Minibinder design against a Parcubacteria peptide deformylase

The target is peptide deformylase from a Candidatus Parcubacteria bacterium, an enzyme that removes formyl groups from newly made proteins. The site combines an aromatic patch on a helix and adjoining loops with neighbouring strands rich in arginine and lysine. Structures and effects on binding alike are computed estimates, not measurements.

Target sequence: MKSLPLIPRDDPTLHQLSREVPDPRAPEIHQLIRDMQLTMRVKEGVGLAAPQVGQPLNIFVIDREFVDADRKRQSRWARWFPKQVPAVYINPELVRRSGDVVLLEEGCLSVPGVFGLVPRWEKVTLKAQDQNGRRFRVRASGLLAHVLQHEMDHLAGQLFTEKVKKYTTRK

Starting binder, 82 residues: MLSEEEVERLREALERAVDEDDPEAKRILKEFLEKYGEEAFPEKYYEFLQAVIRSDADRDDLNQPADHMEYALDRYEERLRQ

A model of the two together, with the target as the first chain:
């Protein structure tokens, strides 16, 4: 596996719809996912979508440890349901949005040094496939909901800067 | 032990009870627990379902157990079809 270069913010791949992955189990898809996971770790990102590395495919990955650390501590369920949200999302679809829309501060590996407040749903439910092609559902709130919506925008060819209401720290 | 029809009914009731706090869905979940008892469900799912029925947990605290149980029900249903 190897770290992949991030493409420039003006590259057409970041501004077009990504394509469905026909076979999540294909060896080239698994290799891309491994490379994306390393890229996200090296670049210290919380999430990474395939378009950001030049692949217009419906795939993103998240740093599950960072997202899990944001969940409530001392949940009565923690001993039976460990903090393990899925790290890999293939052909994801947002199927429910609920709660209020809140302004959340975002940055992006593809837009370094830029941060801003973006309107996001407090809660979302997402369906996706794992690397074995099995479907799953994730009910998300908090940071996880935030990250999932951000990554879904990448698959739709959108950068967070298109939705920013107010830049917060720099330019 | 559970038929395919019962798995579908349980899944639907679980989703409505968790997502909508639906009183009818909770009643259906309670019926499943009464019919099959504690032995039919792994302890973690039995405890989780009781919490859903009683409405005694933070709603966001239900997300991961619900996702986990729905995934397990899908795997169980797959085995029934083999």
């Amino acid at each position: 596996m190897k770290s992949l270069p991030l493409i420039p913010r003006d590259d057409p791949t970041l501004h077009q719809l990504s394509r469905e992955v026909p076979d999540p189990r294909a060896p080239e898809i698994h290799q891309l996912i491994r490379d994306m996971q390393l890229t996200m770790r090296v670049k210290e990102g919380v999430g990474l979508a395939a378009p950001q590395v030049g692949q217009p495919l419906n795939i993103f990955v998240i740093d599950r440890e960072f997202v899990d650390a944001d969940r409530k501590r001392q949940s009565r369920w923690a001993r039976w349901f460990p903090k393990q949200v899925p790290a890999v999302y293939i052909n994801p679809e947002l199927v429910r949005r609920s709660g209020d829309v809140v302004l959340l501060e975002e940055g992006c590996l593809s837009v370094p040094g830029v941060f801003g407040l973006v309107p996001r749903w407090e809660k979302v439910t997402l369906k996706a496939q794992d690397q074995n092609g099995r479907r799953f559902r994730v009910r998300a709130s908090g940071l996880l909901a935030h990250v999932l919506q951000h990554e879904m925008d990448h698959l739709a060819g959108q950068l967070f800067t298109e939705k920013v209401k107010k830049y917060t720290t720099r330019k | 032990m559970l038929s395919e029809e019962e798995v579908e009914r349980l899944r639907e009731a679980l989703e409505r009870a968790v997502d909508e706090d639906d009183p009818e869905a909770k009643r259906i979940l309670k019926e499943f627990l009464e019919k099959y008892g504690e032995e039919a469900f792994p302890e973690k799912y039995y405890e989780f379902l009781q919490a859903v029925i009683r409405s005694d947990a933070d709603r966001d605290d239900l997300n991961q157990p619900a996702d986990h149980m729905e995934y397990a029900l899908d795997r169980y249903e797959e085995r029934l079809r083999q």

Edits are always in the binder. Each variant is made from and compared with the parent, the best design at that point.

1. The L62Y+Y71L variant is predicted to bind worse. Position 62 only grazes target W77 with either side chain. Binder Y71 brushes target D130, R134, R135 and F136, whereas the smaller leucine reaches only R135. The binder also shifts, and its Q64 loses a hydrogen bond to the target's P82 backbone.

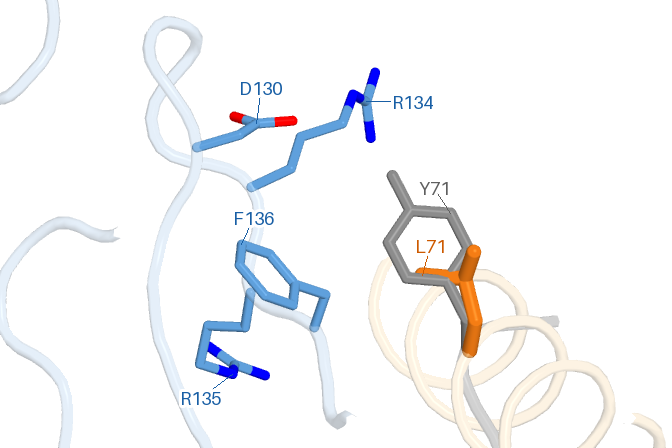
Y71L beside target D130, R134, R135 and F136, with the old side chain gray, the new one orange and target residues blue. Dashes in these pictures mark polar contacts in a single prediction; a bond that most other predictions lack is treated as absent in the text.

2. Predicted binding under Y45L+E47V+D60N is greatly impaired. In the parent, Y45 and E47 of helix 3 rest against target F81 and W80, and D60 pairs with target K123. The variant cannot be placed reliably, so lost aromatic packing and lost charge are both only possible causes.

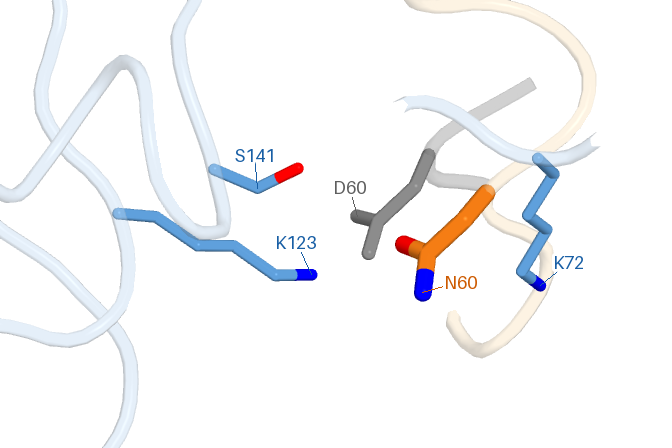
D60N laid onto the earlier design's pose, near target K72, K123 and S141.

3. E15N+D60Q+H68Q is predicted to bind better and becomes the parent. In helix 1, position 15 trades a salt bridge with target R137 for a hydrogen bond to R139. In helix 4, Q60 lies against target K123 without the former charge pairing, while Q68 keeps the histidine's contact with target F81 and adds a hydrogen bond to the K83 backbone. Neutral amides can evidently serve on this basic surface, though no single edit can be credited.

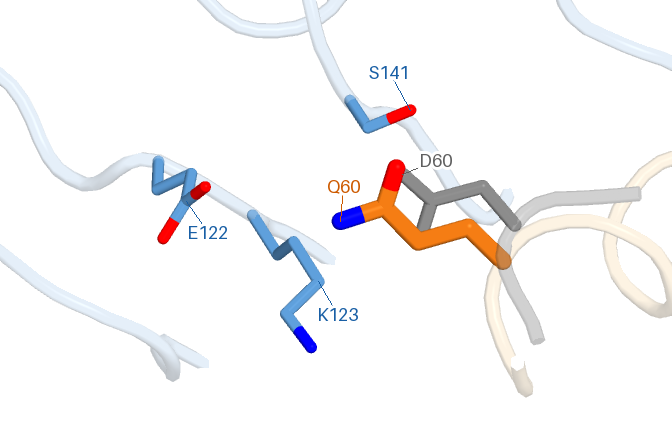
D60Q with target E122, K123 and S141.

4. With N15E+N63Q, computed binding comes out far weaker than the parent's. Binder N15 hydrogen-bonds to target R139, and binder N63 rests against the same arginine. Both replacements are longer, but with no dependable model of the complex their effects cannot be separated.

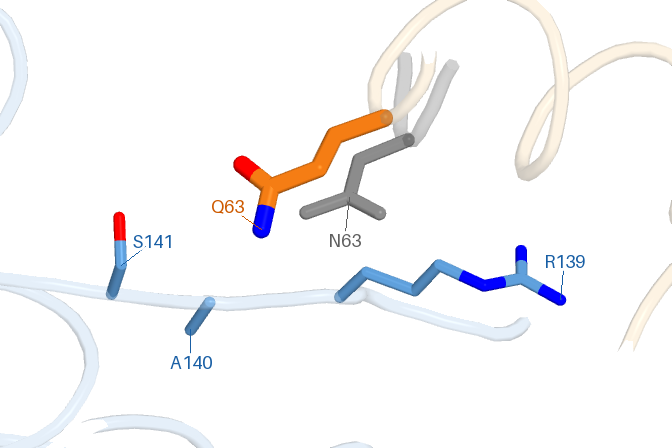
N63Q with target R139, A140 and S141.

5. With N15E+Y71N, the binder is expected to bind less avidly. E15 only skims target R139, giving up the asparagine's hydrogen bond. N71 replaces the tyrosine's light contacts with packing on target F136 and a bond to the R137 backbone. That local gain may be outweighed, since binder Q60 and Q64 also leave target K123 and R71.

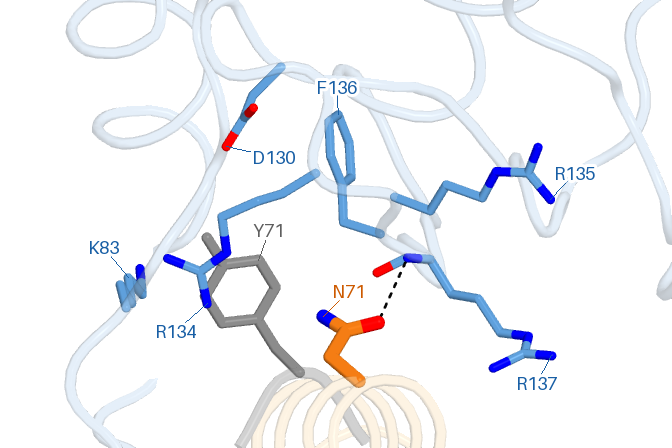
Y71N with target K83, D130, R134, R135, F136 and R137.

6. When D67N+D74S is applied, modelled binding weakens. In helix 4, N67 keeps the aspartate's packing on target V138 and R139 and its bond to the R139 backbone, but loses the salt bridge to that arginine. Position 74 scarcely reaches target R135 either way, making the missing charge the likelier cause.

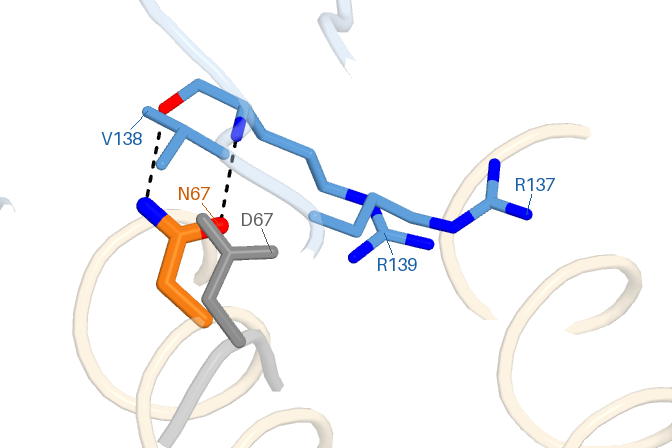
D67N with target R137, V138 and R139.

7. The E20Y+N63Q variant is predicted to bind far worse. In the parent, E20 has no lasting target contact and N63 leans on target R139. No reliable complex emerges. N63Q has now accompanied two large drops, but each time with another edit.

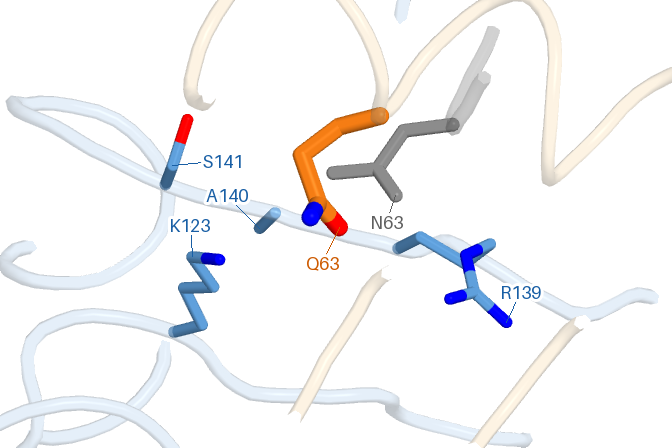
N63Q with target K123, R139, A140 and S141.

8. Predicted binding under D67R+Q68M is severely impaired. Arginine puts a positive charge where binder D67 paired with target R139, and methionine cannot make Q68's side-chain hydrogen bond to the target's K83 backbone. Repulsion is plausible, though the variant's placement is too uncertain to show it.

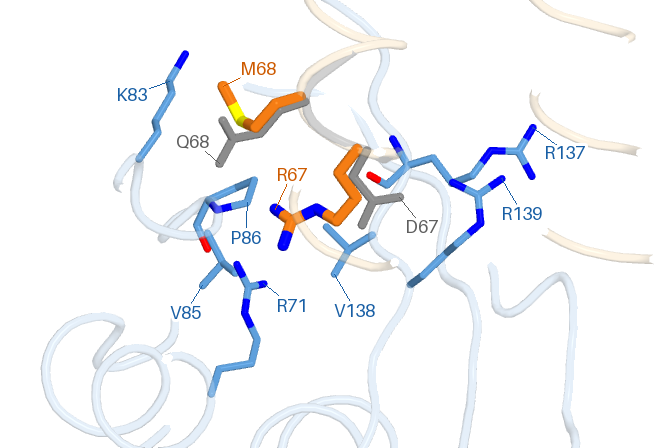
D67R+Q68M laid onto the earlier design's pose, near target R71, K83, V85, P86, R137, V138 and R139.

9. N15E+L62F+D74N is judged far worse than the parent in predicted binding. E15 exchanges the hydrogen bond to target R139 for packing and a salt bridge with R137, while positions 62 and 74 remain marginal against target W77 and R135. Binder Q68 loses its bond to the target's K83 backbone. These changes do not readily explain so large a drop.

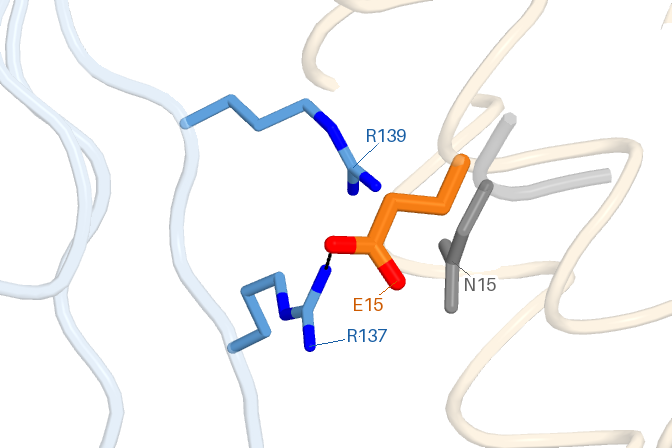
N15E with target R137 and R139.

10. With D67T+Q68N, computed binding comes out much weaker. Threonine removes the charge facing target R139, and the shorter asparagine may fall short of target F81 and the K83 backbone. Both explanations are inferences from the parent, as the variant finds no convincing position.

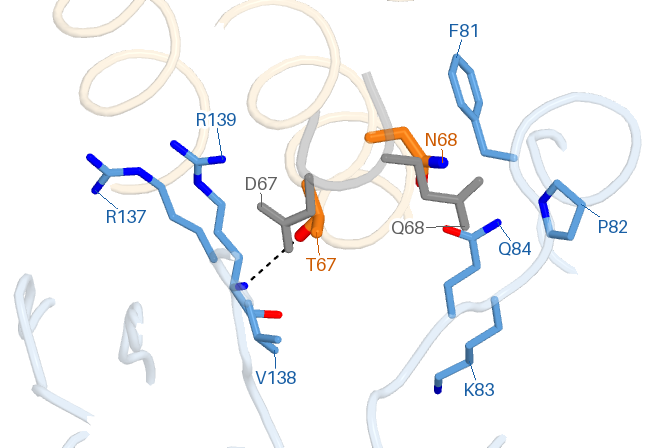
D67T+Q68N with target F81, P82, K83, Q84, R137, V138 and R139.

11. With E43Y+E47L, the binder is expected to bind far less avidly. L47 settles against target W80, which the glutamate only grazed, but Y43 loses the contact E43 had with that ring. Removing two acids near a basic target may contribute; the contacts alone do not account for the size of the loss.

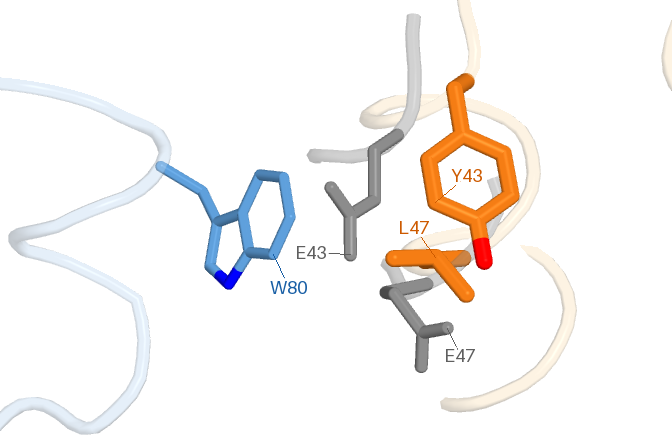
E43Y+E47L with target W80.

12. When E38R+D74N is applied, modelled binding strengthens, and this variant becomes the parent. Loop position 38 has no consistent target contact before or after. Position 74 goes from brushing target R135 to hydrogen-bonding its backbone, and binder N15 gains a bond to target R137. The new bonds may help, but D74N made no such contact in variant 9, so its effect seems to depend on context.

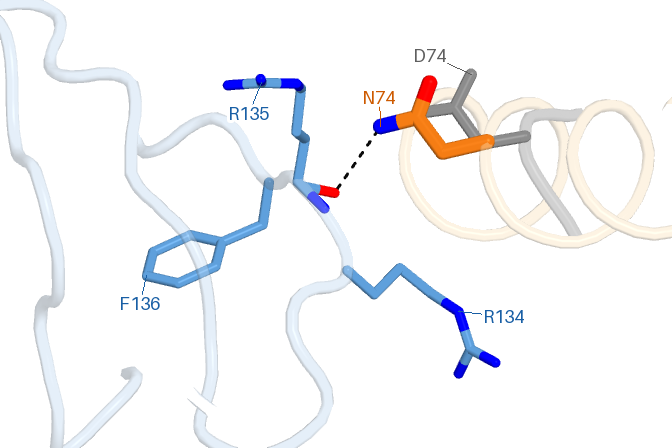
D74N with target R134, R135 and F136.

13. The N15R+V18L+K44S variant is predicted to bind much worse. In the parent, N15 bonds to target R137 and R139, V18 rests on R139, and K44 lies along target W80 and F81. An arginine facing arginines could repel, and serine offers the rings little surface, but there is no trustworthy complex to confirm either.

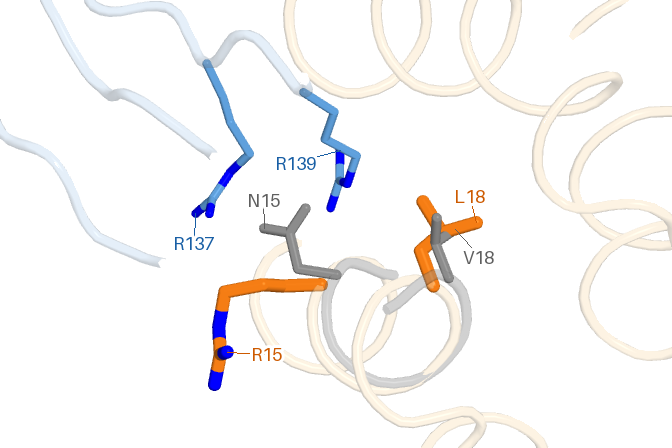
N15R+V18L laid onto the earlier design's pose, near target R137 and R139.

14. Predicted binding under N63Q+Q64M is improved, and both edits are carried forward. Q63 keeps contact with target R139, extends to A140, and hydrogen-bonds to the side chain and backbone of S141. Position 64 leaves target K83 and the Q84 backbone, and the flexible, nonpolar methionine packs against target R71 and A78. Given variants 4 and 7, glutamine at 63 may need M64 or the newer parent, or the accompanying edits may have caused those drops.

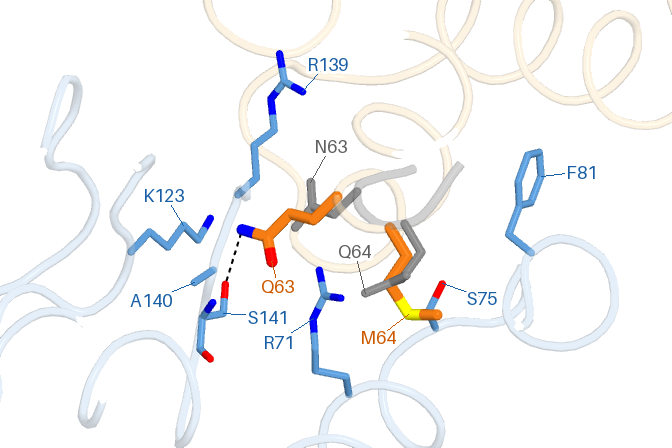
N63Q+Q64M with target R71, S75, F81, K123, R139, A140 and S141.

15. Y45F+D61Q is judged far worse in predicted binding. In the parent, Y45 contacts target F81, while D61 forms a salt bridge with target R76 and a backbone hydrogen bond with S75. The edits remove a hydroxyl and a charge; without a credible placement, neither can be singled out.

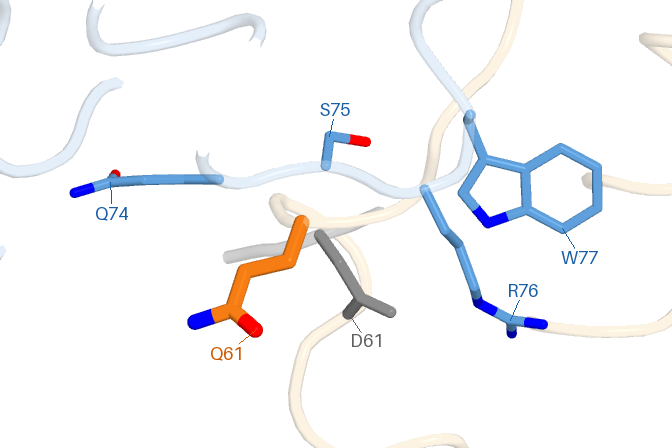
D61Q laid onto the earlier design's pose, near target Q74, S75, R76 and W77.

16. With K44W+D61S+Y71W, computed binding comes out far weaker. W44 meets target W80 and F81 as the lysine did. W71 turns glancing contacts into packing on target K83, P86 and F136, plus a bond to the R137 backbone. S61, however, loses target S75 and R76 and only grazes W77, suggesting that added aromatic contact does not replace this polar anchor.

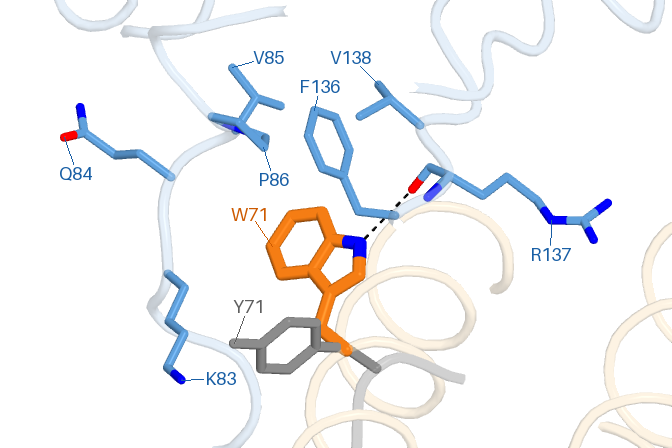
Y71W with target K83, Q84, V85, P86, F136, R137 and V138.

Variant 14 is the best overall, with a confidently modelled interface and far better predicted binding than the start. It carries E15N+E38R+D60Q+N63Q+Q64M+H68Q+D74N.

Final binder: MLSEEEVERLREALNRAVDEDDPEAKRILKEFLEKYGREAFPEKYYEFLQAVIRSDADRQDLQMPADQMEYALNRYEERLRQ

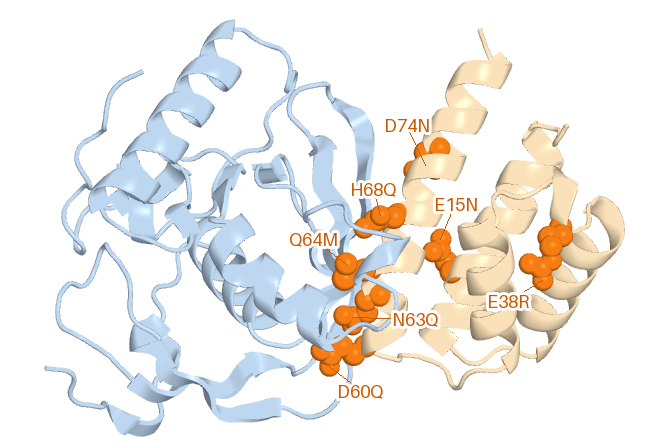
The final complex, with the target pale blue, the binder pale orange and side chains that differ from the start as orange spheres.

The predictions favor a binder that covers the target's W77, W80 and F81 with its own E43, K44, Y45, E47, F48, A51 and P65, and sets methionine at 64 against target R71 and A78. The basic residues call for well-placed acids: binder D19 and D67 at target R139, D58 at R96 and K123, D61 at R76, E70 at R137 and E78 at R134. Neutral amides suit binder positions 15, 60, 63 and 68, hydrogen-bonding to target R139, Q74, S141 and the F81 and K83 backbone, respectively.

Although every edit was tested alongside others, the predictions argue against removing the acid at binder 61 or 67, putting either charge at 15, or replacing Y45 or Y71. New aromatic side chains appear only in variants with weaker predicted binding, so complementary charge and well-placed hydrogen bonds look more promising than extra bulk.